# Fitting two helices to a carrier domain

How does a protein cover an oily patch when charged groups lie all around it? Burying hydrophobic side chains is favorable, but stripping water from a charge is costly unless a partner replaces it. Our target, a carrier domain-containing protein from a Verrucomicrobiota bacterium, poses this problem to a 93-residue minibinder. All structures and binding effects here are computed estimates, untested by experiment.

The target: MNDPENIVAAIYRAVDWINGELPRDRQLIKTTETRLLGSQSVLDSMHLVSLIVTIEREVEDAFGVALTLADERALSMKESPFRSIQSLADYIGILIIDARNG

The starting binder: SREEERELLERFELVEEFAADLAREVRKYLRNGGLTSRRLRHRKRIRRFLRRLFERAYERFAKRGFDNPEQVEAIKAVIRRQLDEILELLDAQ

The two are predicted to dock like this:
């Protein structure tokens, strides 16, 4: 698998974990369009935080890099990287490239 | 500069607003009676997220070379208090 597919796979492993913490009618659907933040998201902030930290671990395990998604700039962006699985995967891709080049 | 201070205060306000919302959601979760092991897992994740979020915000303040140590200490105190409040909620059963 290439990096974009591996990133999504890591996110989906974290989604599998959080779905075990959620009642069935509030579980996340594993598609890249799934919303994580905003009015169209089923996640409250507590479960969002738990998911984000789990994604950090899955990505670190898969790519051997240390990433931090907890960043106050992302909380205030009009186009927050936490909007959907796709936007988060894109953001993680940028962070992995920066970590390898740095 | 005044523009740099305003930007940092705005970022700090967003972190405070997020922490307040998170505290509300933690209270709702605790009222619904989650299992003890679930609470411990969420506590660990919330603690890690908040520590990293506040540390990075604080590093940005430090890198800008604040000339006002009273303001820096006030910001650190607010961060510490909000973190402690959320962790106390998670520990109260």
């Amino acid at each position: 698998m290439n990096d974009p597919e591996n990133i999504v796979a890591a996110i989906y492993r974290a989604v599998d974990w959080i779905n075990g913490e959620l009642p069935r009618d509030r579980q996340l659907i594993k598609t890249t369009e799934t919303r994580l933040l905003g009015s169209q998201s089923v996640l409250d902030s507590m479960h969002l935080v738990s998911l984000i930290v789990t994604i950090e671990r899955e990505v670190e395990d898969a790519f051997g890099v240390a990433l931090t998604l907890a960043d106050e700039r992302a909380l205030s962006m009009k186009e927050s990287p936490f909007r959907s699985i796709q936007s988060l995967a894109d953001y993680i891709g940028i962070l992995i490239i920066d970590a390898r080049n740095g | 500069s005044r523009e740099e201070e305003r930007e940092l205060l705005e970022r700090f306000e967003l972190v405070e607003e997020f922490a307040a919302d998170l505290a509300r959601e933690v209270r709702k979760y605790l009222r619904n009676g989650g299992l003890t092991s679930r609470r411990l897992r969420h506590r660990k994740r919330i603690r890690r997220f908040l520590r990293r979020l506040f540390e990075r915000a604080y590093e940005r303040f430090a890198k800008r070379g604040f000339d006002n140590p009273e303001q820096v200490e006030a910001i650190k105190a607010v961060i510490r208090r909000q973190l402690d409040e959320i962790l106390e909620l998670l520990d109260a059963q």

The binder meets the target with helices 1 and 2. Each step alters the current lead, initially this starting design.

## Helix 1 and binder position 56

What does R56->T do in helix 2? By the model, the design is far less likely to bind. Arginine lies against target T68, whereas threonine meets target E72 and L75 in a shifted pose, and binder R11 and V15 lose hold of E72. The long side chain may help set how the helices sit.

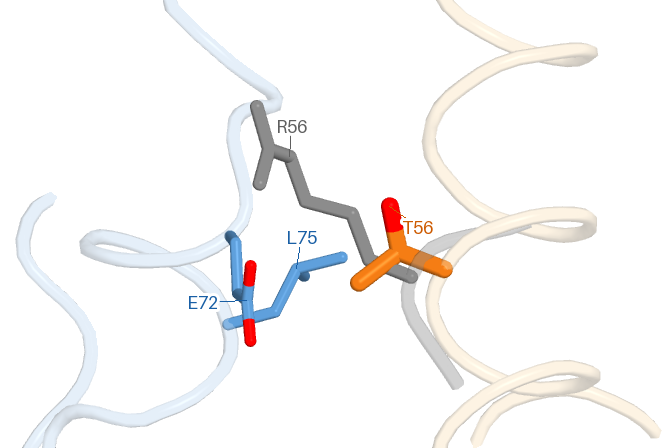
R56->T near target E72 and L75, with the old binder laid onto the new pose; in the close-ups, old side chains are gray, new ones orange and target residues blue. These views use one predicted model apiece and draw its polar contacts as dashes; the description keeps to bonds found in a majority of the models.

How do E25->D and Y29->L fare together in helix 1? We expect a weaker binder. Aspartate gains hydrogen bonds to target S45, while binder D21 loses its own. Leucine touches target M46 as tyrosine did, but binder V26 no longer does.

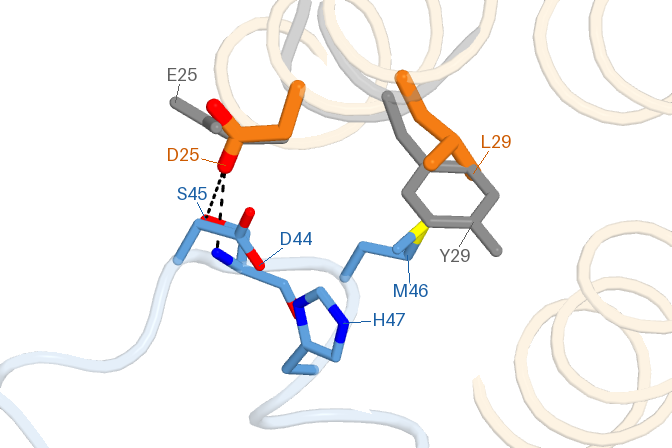
E25->D and Y29->L beside target D44, S45, M46 and H47.

And E25->D alone? Predicted binding is about unchanged. The hydrogen bonding to target S45 again passes from binder D21 to D25, and a negative charge remains near target D44. This points to Y29->L as the cost in the previous pair, perhaps because leucine covers target M46 less well.

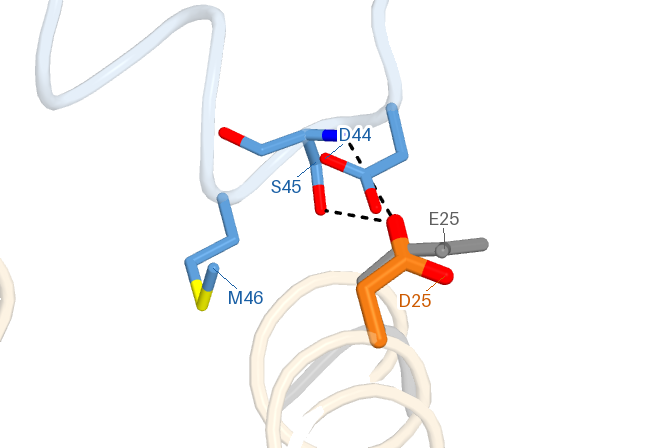
E25->D beside target D44, S45 and M46.

What about F18->E with Y29->Q? A much weaker binder is expected, and the model cannot place it with confidence. Binder F18 rests on target S45, V49 and L75, and Y29 on target M46. Polar replacements plausibly suit these largely oily surfaces poorly, though we cannot divide the blame.

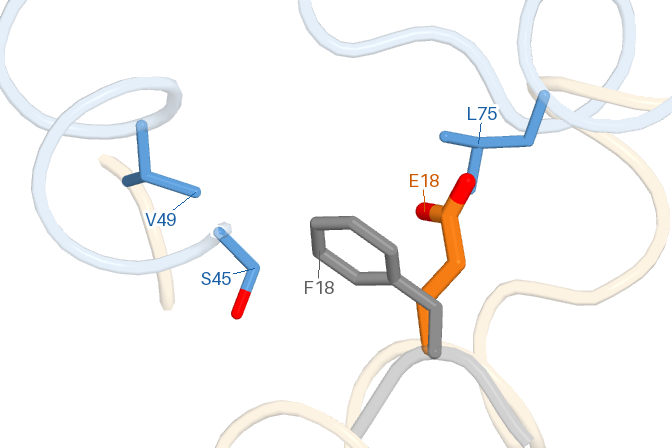
F18->E laid onto the earlier pose, near target S45, V49 and L75.

Suppose we combine E25->D with R56->V? Binding becomes far less likely, by the model. Valine leaves target T68 for D71, E72 and L75, and the pose shifts, again pulling binder R11 and V15 off E72. Since E25->D alone is neutral, shortening position 56 is the probable cause.

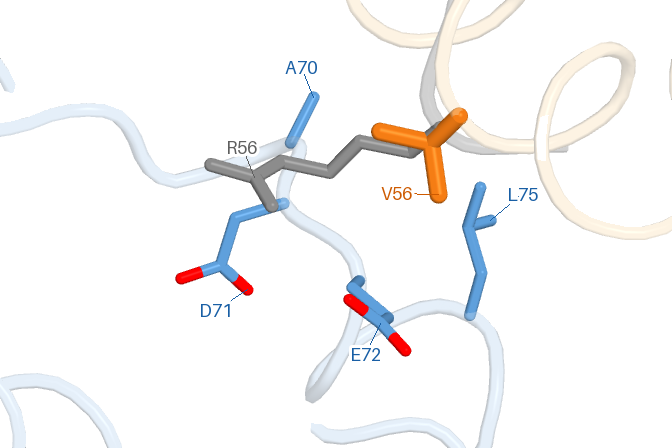
R56->V near target A70, D71, E72 and L75, with the old binder laid onto the new pose.

## The face of helix 2

What follows from R48->V? The expected binder is much weaker. Arginine lies against target V53 and forms a salt bridge with target E56; valine makes no lasting contact. Binder H42 also loses target M46, and binder R45 its hydrogen bond to target T54. Reach and positive charge both seem useful here.

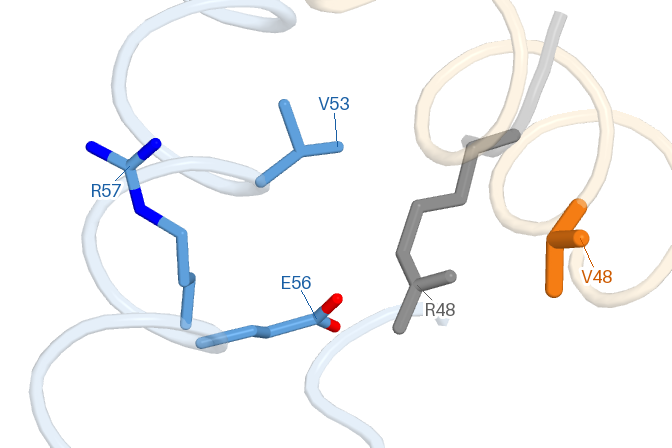
R48->V near target V53, E56 and R57.

Now, what of R41->Y and R52->E? The model makes this design less likely to bind. Tyrosine trades a salt bridge with target E21 for packing and a hydrogen bond with target R57. Glutamate keeps a hydrogen bond to target T68 but loses the packing there. Removing positive charge opposite an acidic surface may hurt, though neither change is isolated.

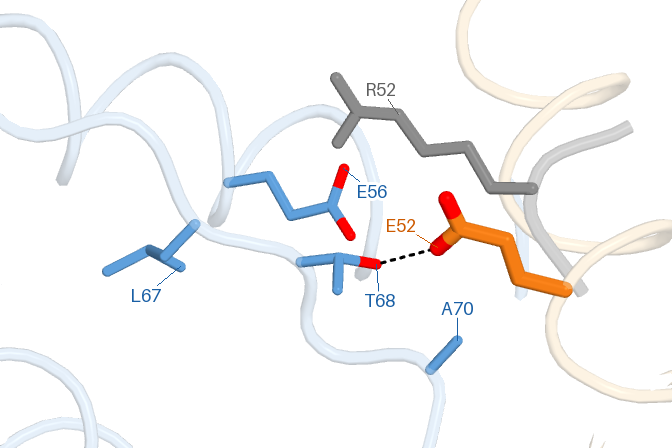
R52->E near target E56, L67, T68 and A70.

Where do F49->L and R60->Q take us? To a far weaker predicted binder, with no reliable placement. Binder F49 spans target V49, I52, V53 and A70, a hydrophobic patch that leucine may underfill. Glutamine also cannot make the salt bridges of binder R60 with target D71 and E72.

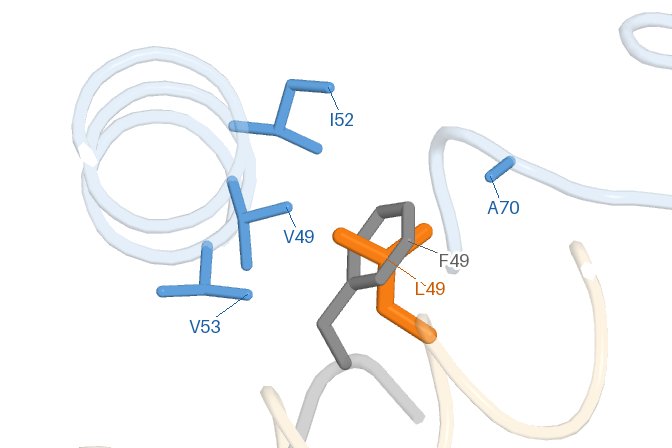
F49->L among target V49, I52, V53 and A70.

What if R60->L comes with the loop change G65->E? By the model, binding is about as likely as before. The pose shifts, and leucine touches target E72, giving up the salt bridges but also a like-charge approach to target R73. Binder position 65 makes no steady contact either way. So R60 appears dispensable, which casts suspicion on F49->L in the previous step.

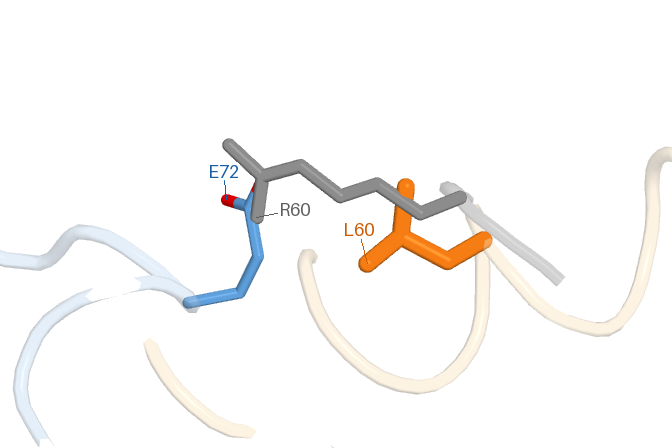
R60->L beside target E72, with the old binder laid onto the new pose.

## Around target S45 and M46, and out to the rim

How does the pair D21->K and Y29->V behave? It is much less likely to bind, by the model, and its position is uncertain. The starting aspartate hydrogen-bonds to target S45, and the tyrosine covers target M46. Lysine reverses the charge and valine offers less surface, so either could be responsible.

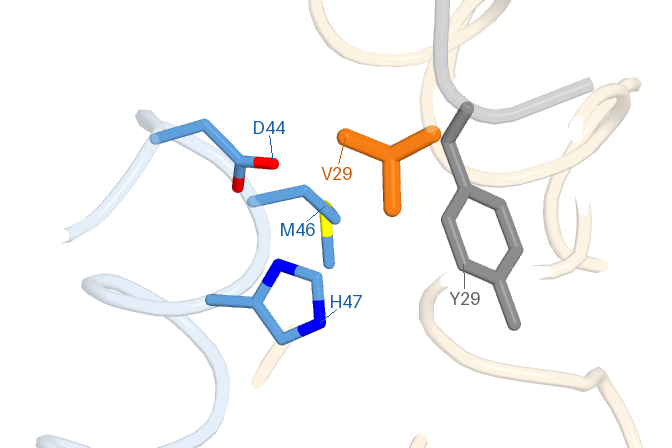
Y29->V near target D44, M46 and H47.

What happens with R41->M and H42->D in helix 2? We expect a far weaker binder, for which no convincing pose emerges. Methionine cannot keep the salt bridge to target E21. Histidine touches target M46 and hydrogen-bonds to target S50, while aspartate would bring a negative charge near that same E21.

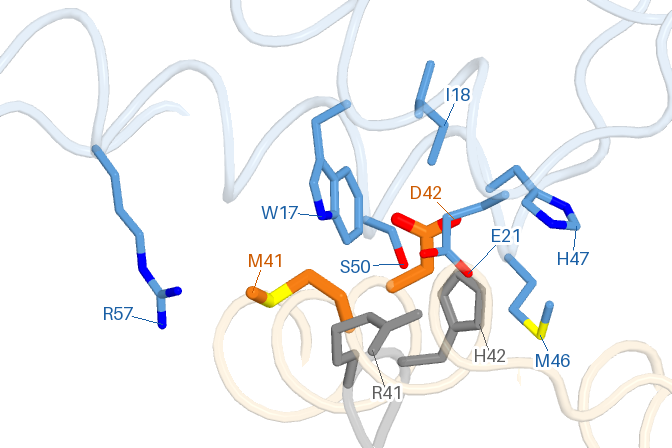
R41->M and H42->D laid onto the earlier pose, near target W17, E21, M46, S50 and R57.

Next, L14->E with L22->G in helix 1? The predicted chance of binding drops sharply, and the docking is unresolved. Binder L14 touches target S76, and L22 covers target S45, M46 and V49. Glycine removes that cover and tends to destabilize helices, while glutamate puts charge where a hydrocarbon sat.

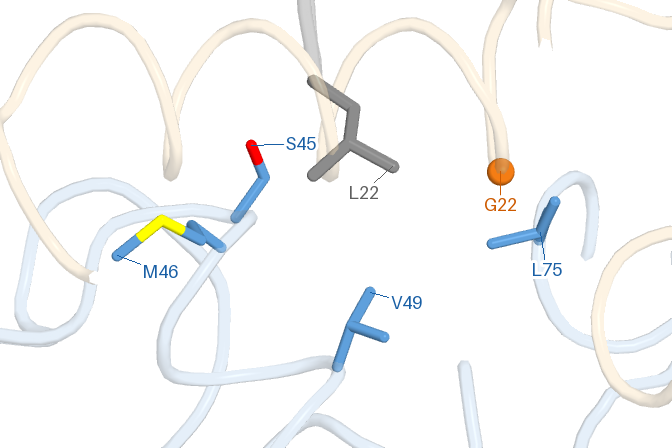
L22->G laid onto the earlier pose, near target S45, M46, V49 and L75.

What do R52->Y and R56->E yield? Another much weaker binder is expected, without a trustworthy pose. Both arginines contact target T68, R52 through a hydrogen bond. Glutamate at 56 would face target D71 and E72, so repulsion is plausible, although the tyrosine may contribute too.

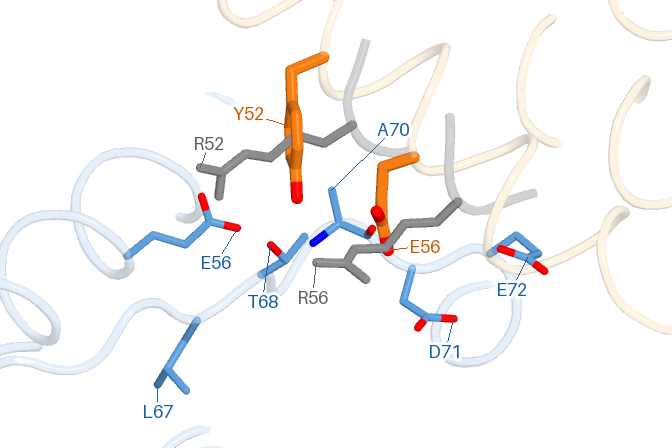
R52->Y and R56->E laid onto the earlier pose, near target E56, T68, D71 and E72.

Consider E25->N with R38->K: what results? Expected binding stays much the same. Asparagine removes the like charge beside target D44 and hydrogen-bonds to target S45. Lysine still touches target E21 but loses the salt bridge. A gain and a loss may cancel, or both may be small.

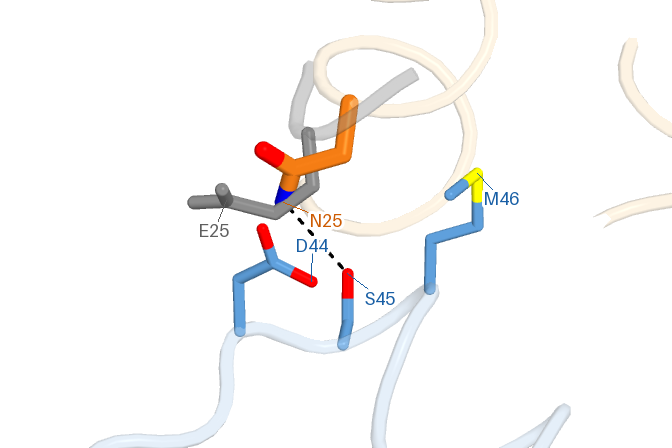
E25->N beside target D44, S45 and M46.

How about F18->Y and D21->Y? The model finds binding far less likely and settles on no dependable arrangement. Position 18 adds a hydroxyl near target V49 and L75, while a bulky ring replaces the aspartate bonded to target S45. Buried polarity or crowding could explain it.

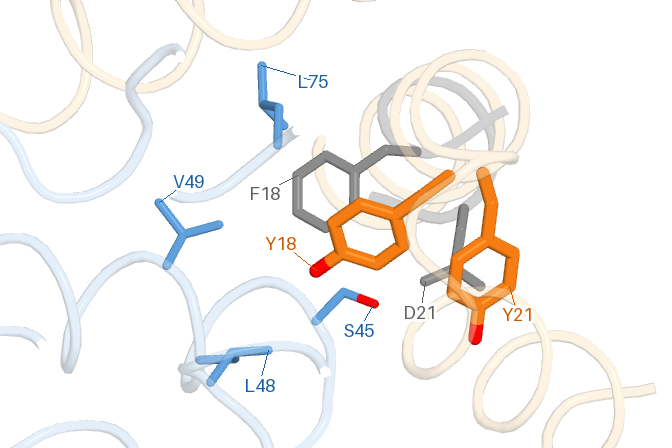
F18->Y and D21->Y laid near target S45, L48, V49 and L75.

And L14->E with Y29->F? This design is expected to be a much weaker binder, and its pose is in doubt. Phenylalanine keeps the ring that meets target M46, losing only the hydroxyl. L14->E, at the contact with target S76, now appears in two poor pairs, making it a suspect without clearing the phenylalanine.

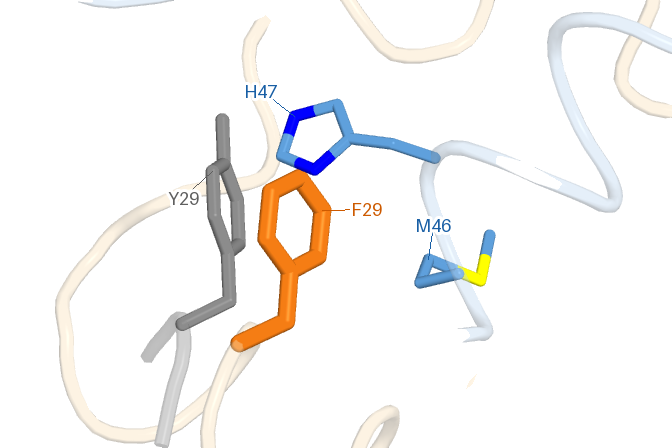
Y29->F near target M46 and H47.

## The flanks at target V53 and E72

What does R45->A bring to helix 2? It is more likely to bind, by the model, and becomes the current lead. Arginine touches target W17, S50 and V53 and hydrogen-bonds to target T54, but sits near the positive target R57. Alanine keeps only S50 and V53, and binder R38 and R41 lose their salt bridges to target E21. Relief of crowding or repulsion may outweigh these losses, though binder R41 now approaches target R57 itself. More contacts need not mean a better design.

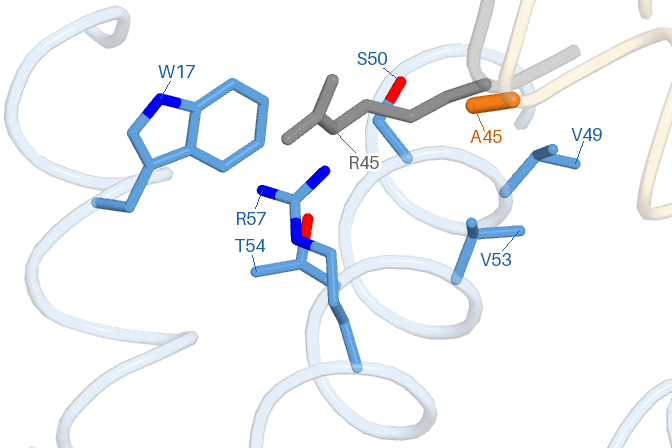
R45->A near target W17, S50, V53, T54 and R57.

With A45 in place, what do V15->I and E25->D do? We expect a stronger binder, and both changes carry forward. Isoleucine touches target E72 as valine did, and aspartate again hydrogen-bonds to target S45. Binder R38 regains its salt bridge to target E21, and binder F49 reaches target F82. E25->D was neutral earlier, so the gain may come from isoleucine or from the new context.

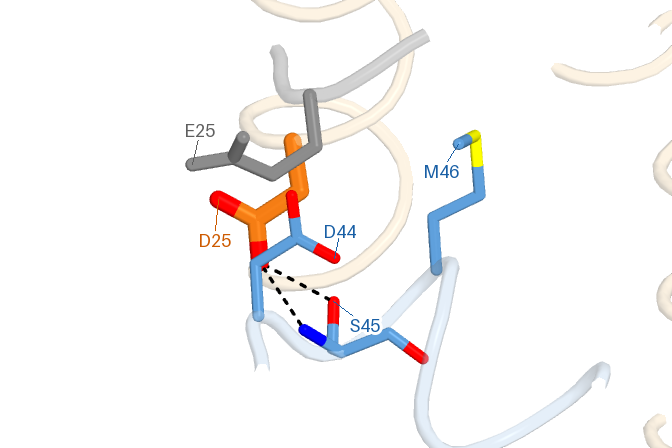
E25->D beside target D44, S45 and M46.

What comes of adding R11->L and R48->K? By the model, binding is again more likely, and both changes are kept. Leucine in helix 1 touches target E72, as arginine did. Lysine keeps the salt bridge to target E56, which valine could not make, while giving up target V53 and E60. Elsewhere, binder Y29 gains target E21, H42 gains target W17, and F49 exchanges target F82 for A74. These contacts do not reveal which change helps.

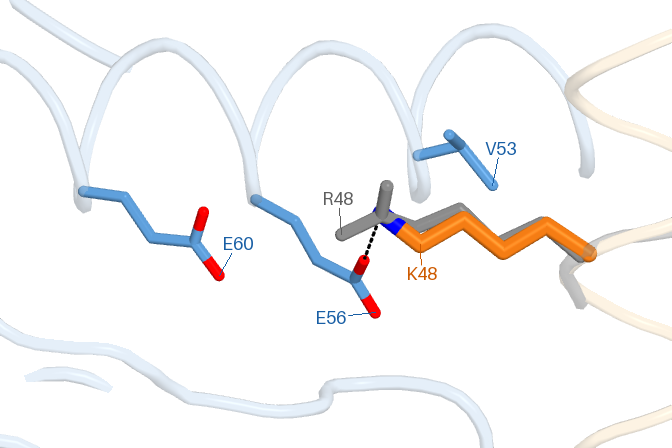
R48->K near target V53, E56 and E60.

## The whole interface

The best design carries R11->L, V15->I, E25->D, R45->A and R48->K. It is expected to be a far stronger binder than the start, and its modeled interface is confident.

Its sequence: SREEERELLELFELIEEFAADLARDVRKYLRNGGLTSRRLRHRKAIRKFLRRLFERAYERFAKRGFDNPEQVEAIKAVIRRQLDEILELLDAQ

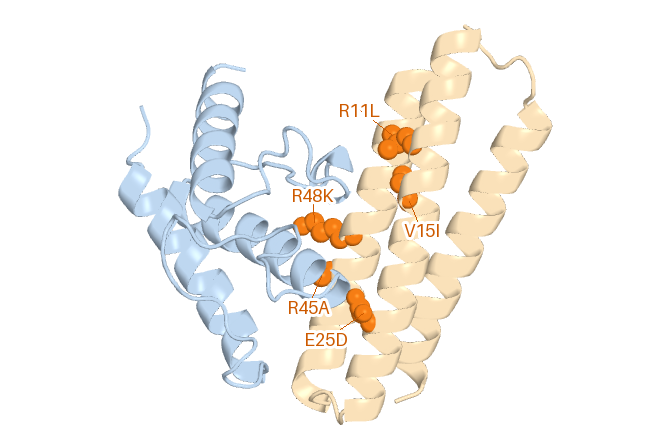
The final complex, with the target pale blue, the binder pale orange and side chains that differ from the start as orange spheres.

So what does this target want? The predictions favor a hydrophobic center, with binder F18 and F49 over target V49 and L75, L14 alongside, and L22 and Y29 against target M46. Binder H42 and a small polar residue at 21 border this center. The evidence for these positions comes mostly from paired changes, so it supports the group better than any single member.

At the edges, the predictions favor a long positive side chain at binder position 48 for target E56, and arginine at 56, which ends up paired with target D71. Keeping R41 and R52 also looks prudent. Position 45 does better with alanine than arginine, while 25 and 60 appear tolerant. The predictions argue against shrinking the central side chains or making them polar, putting short residues at 48 or 56, and facing the acidic rim with new negative charge.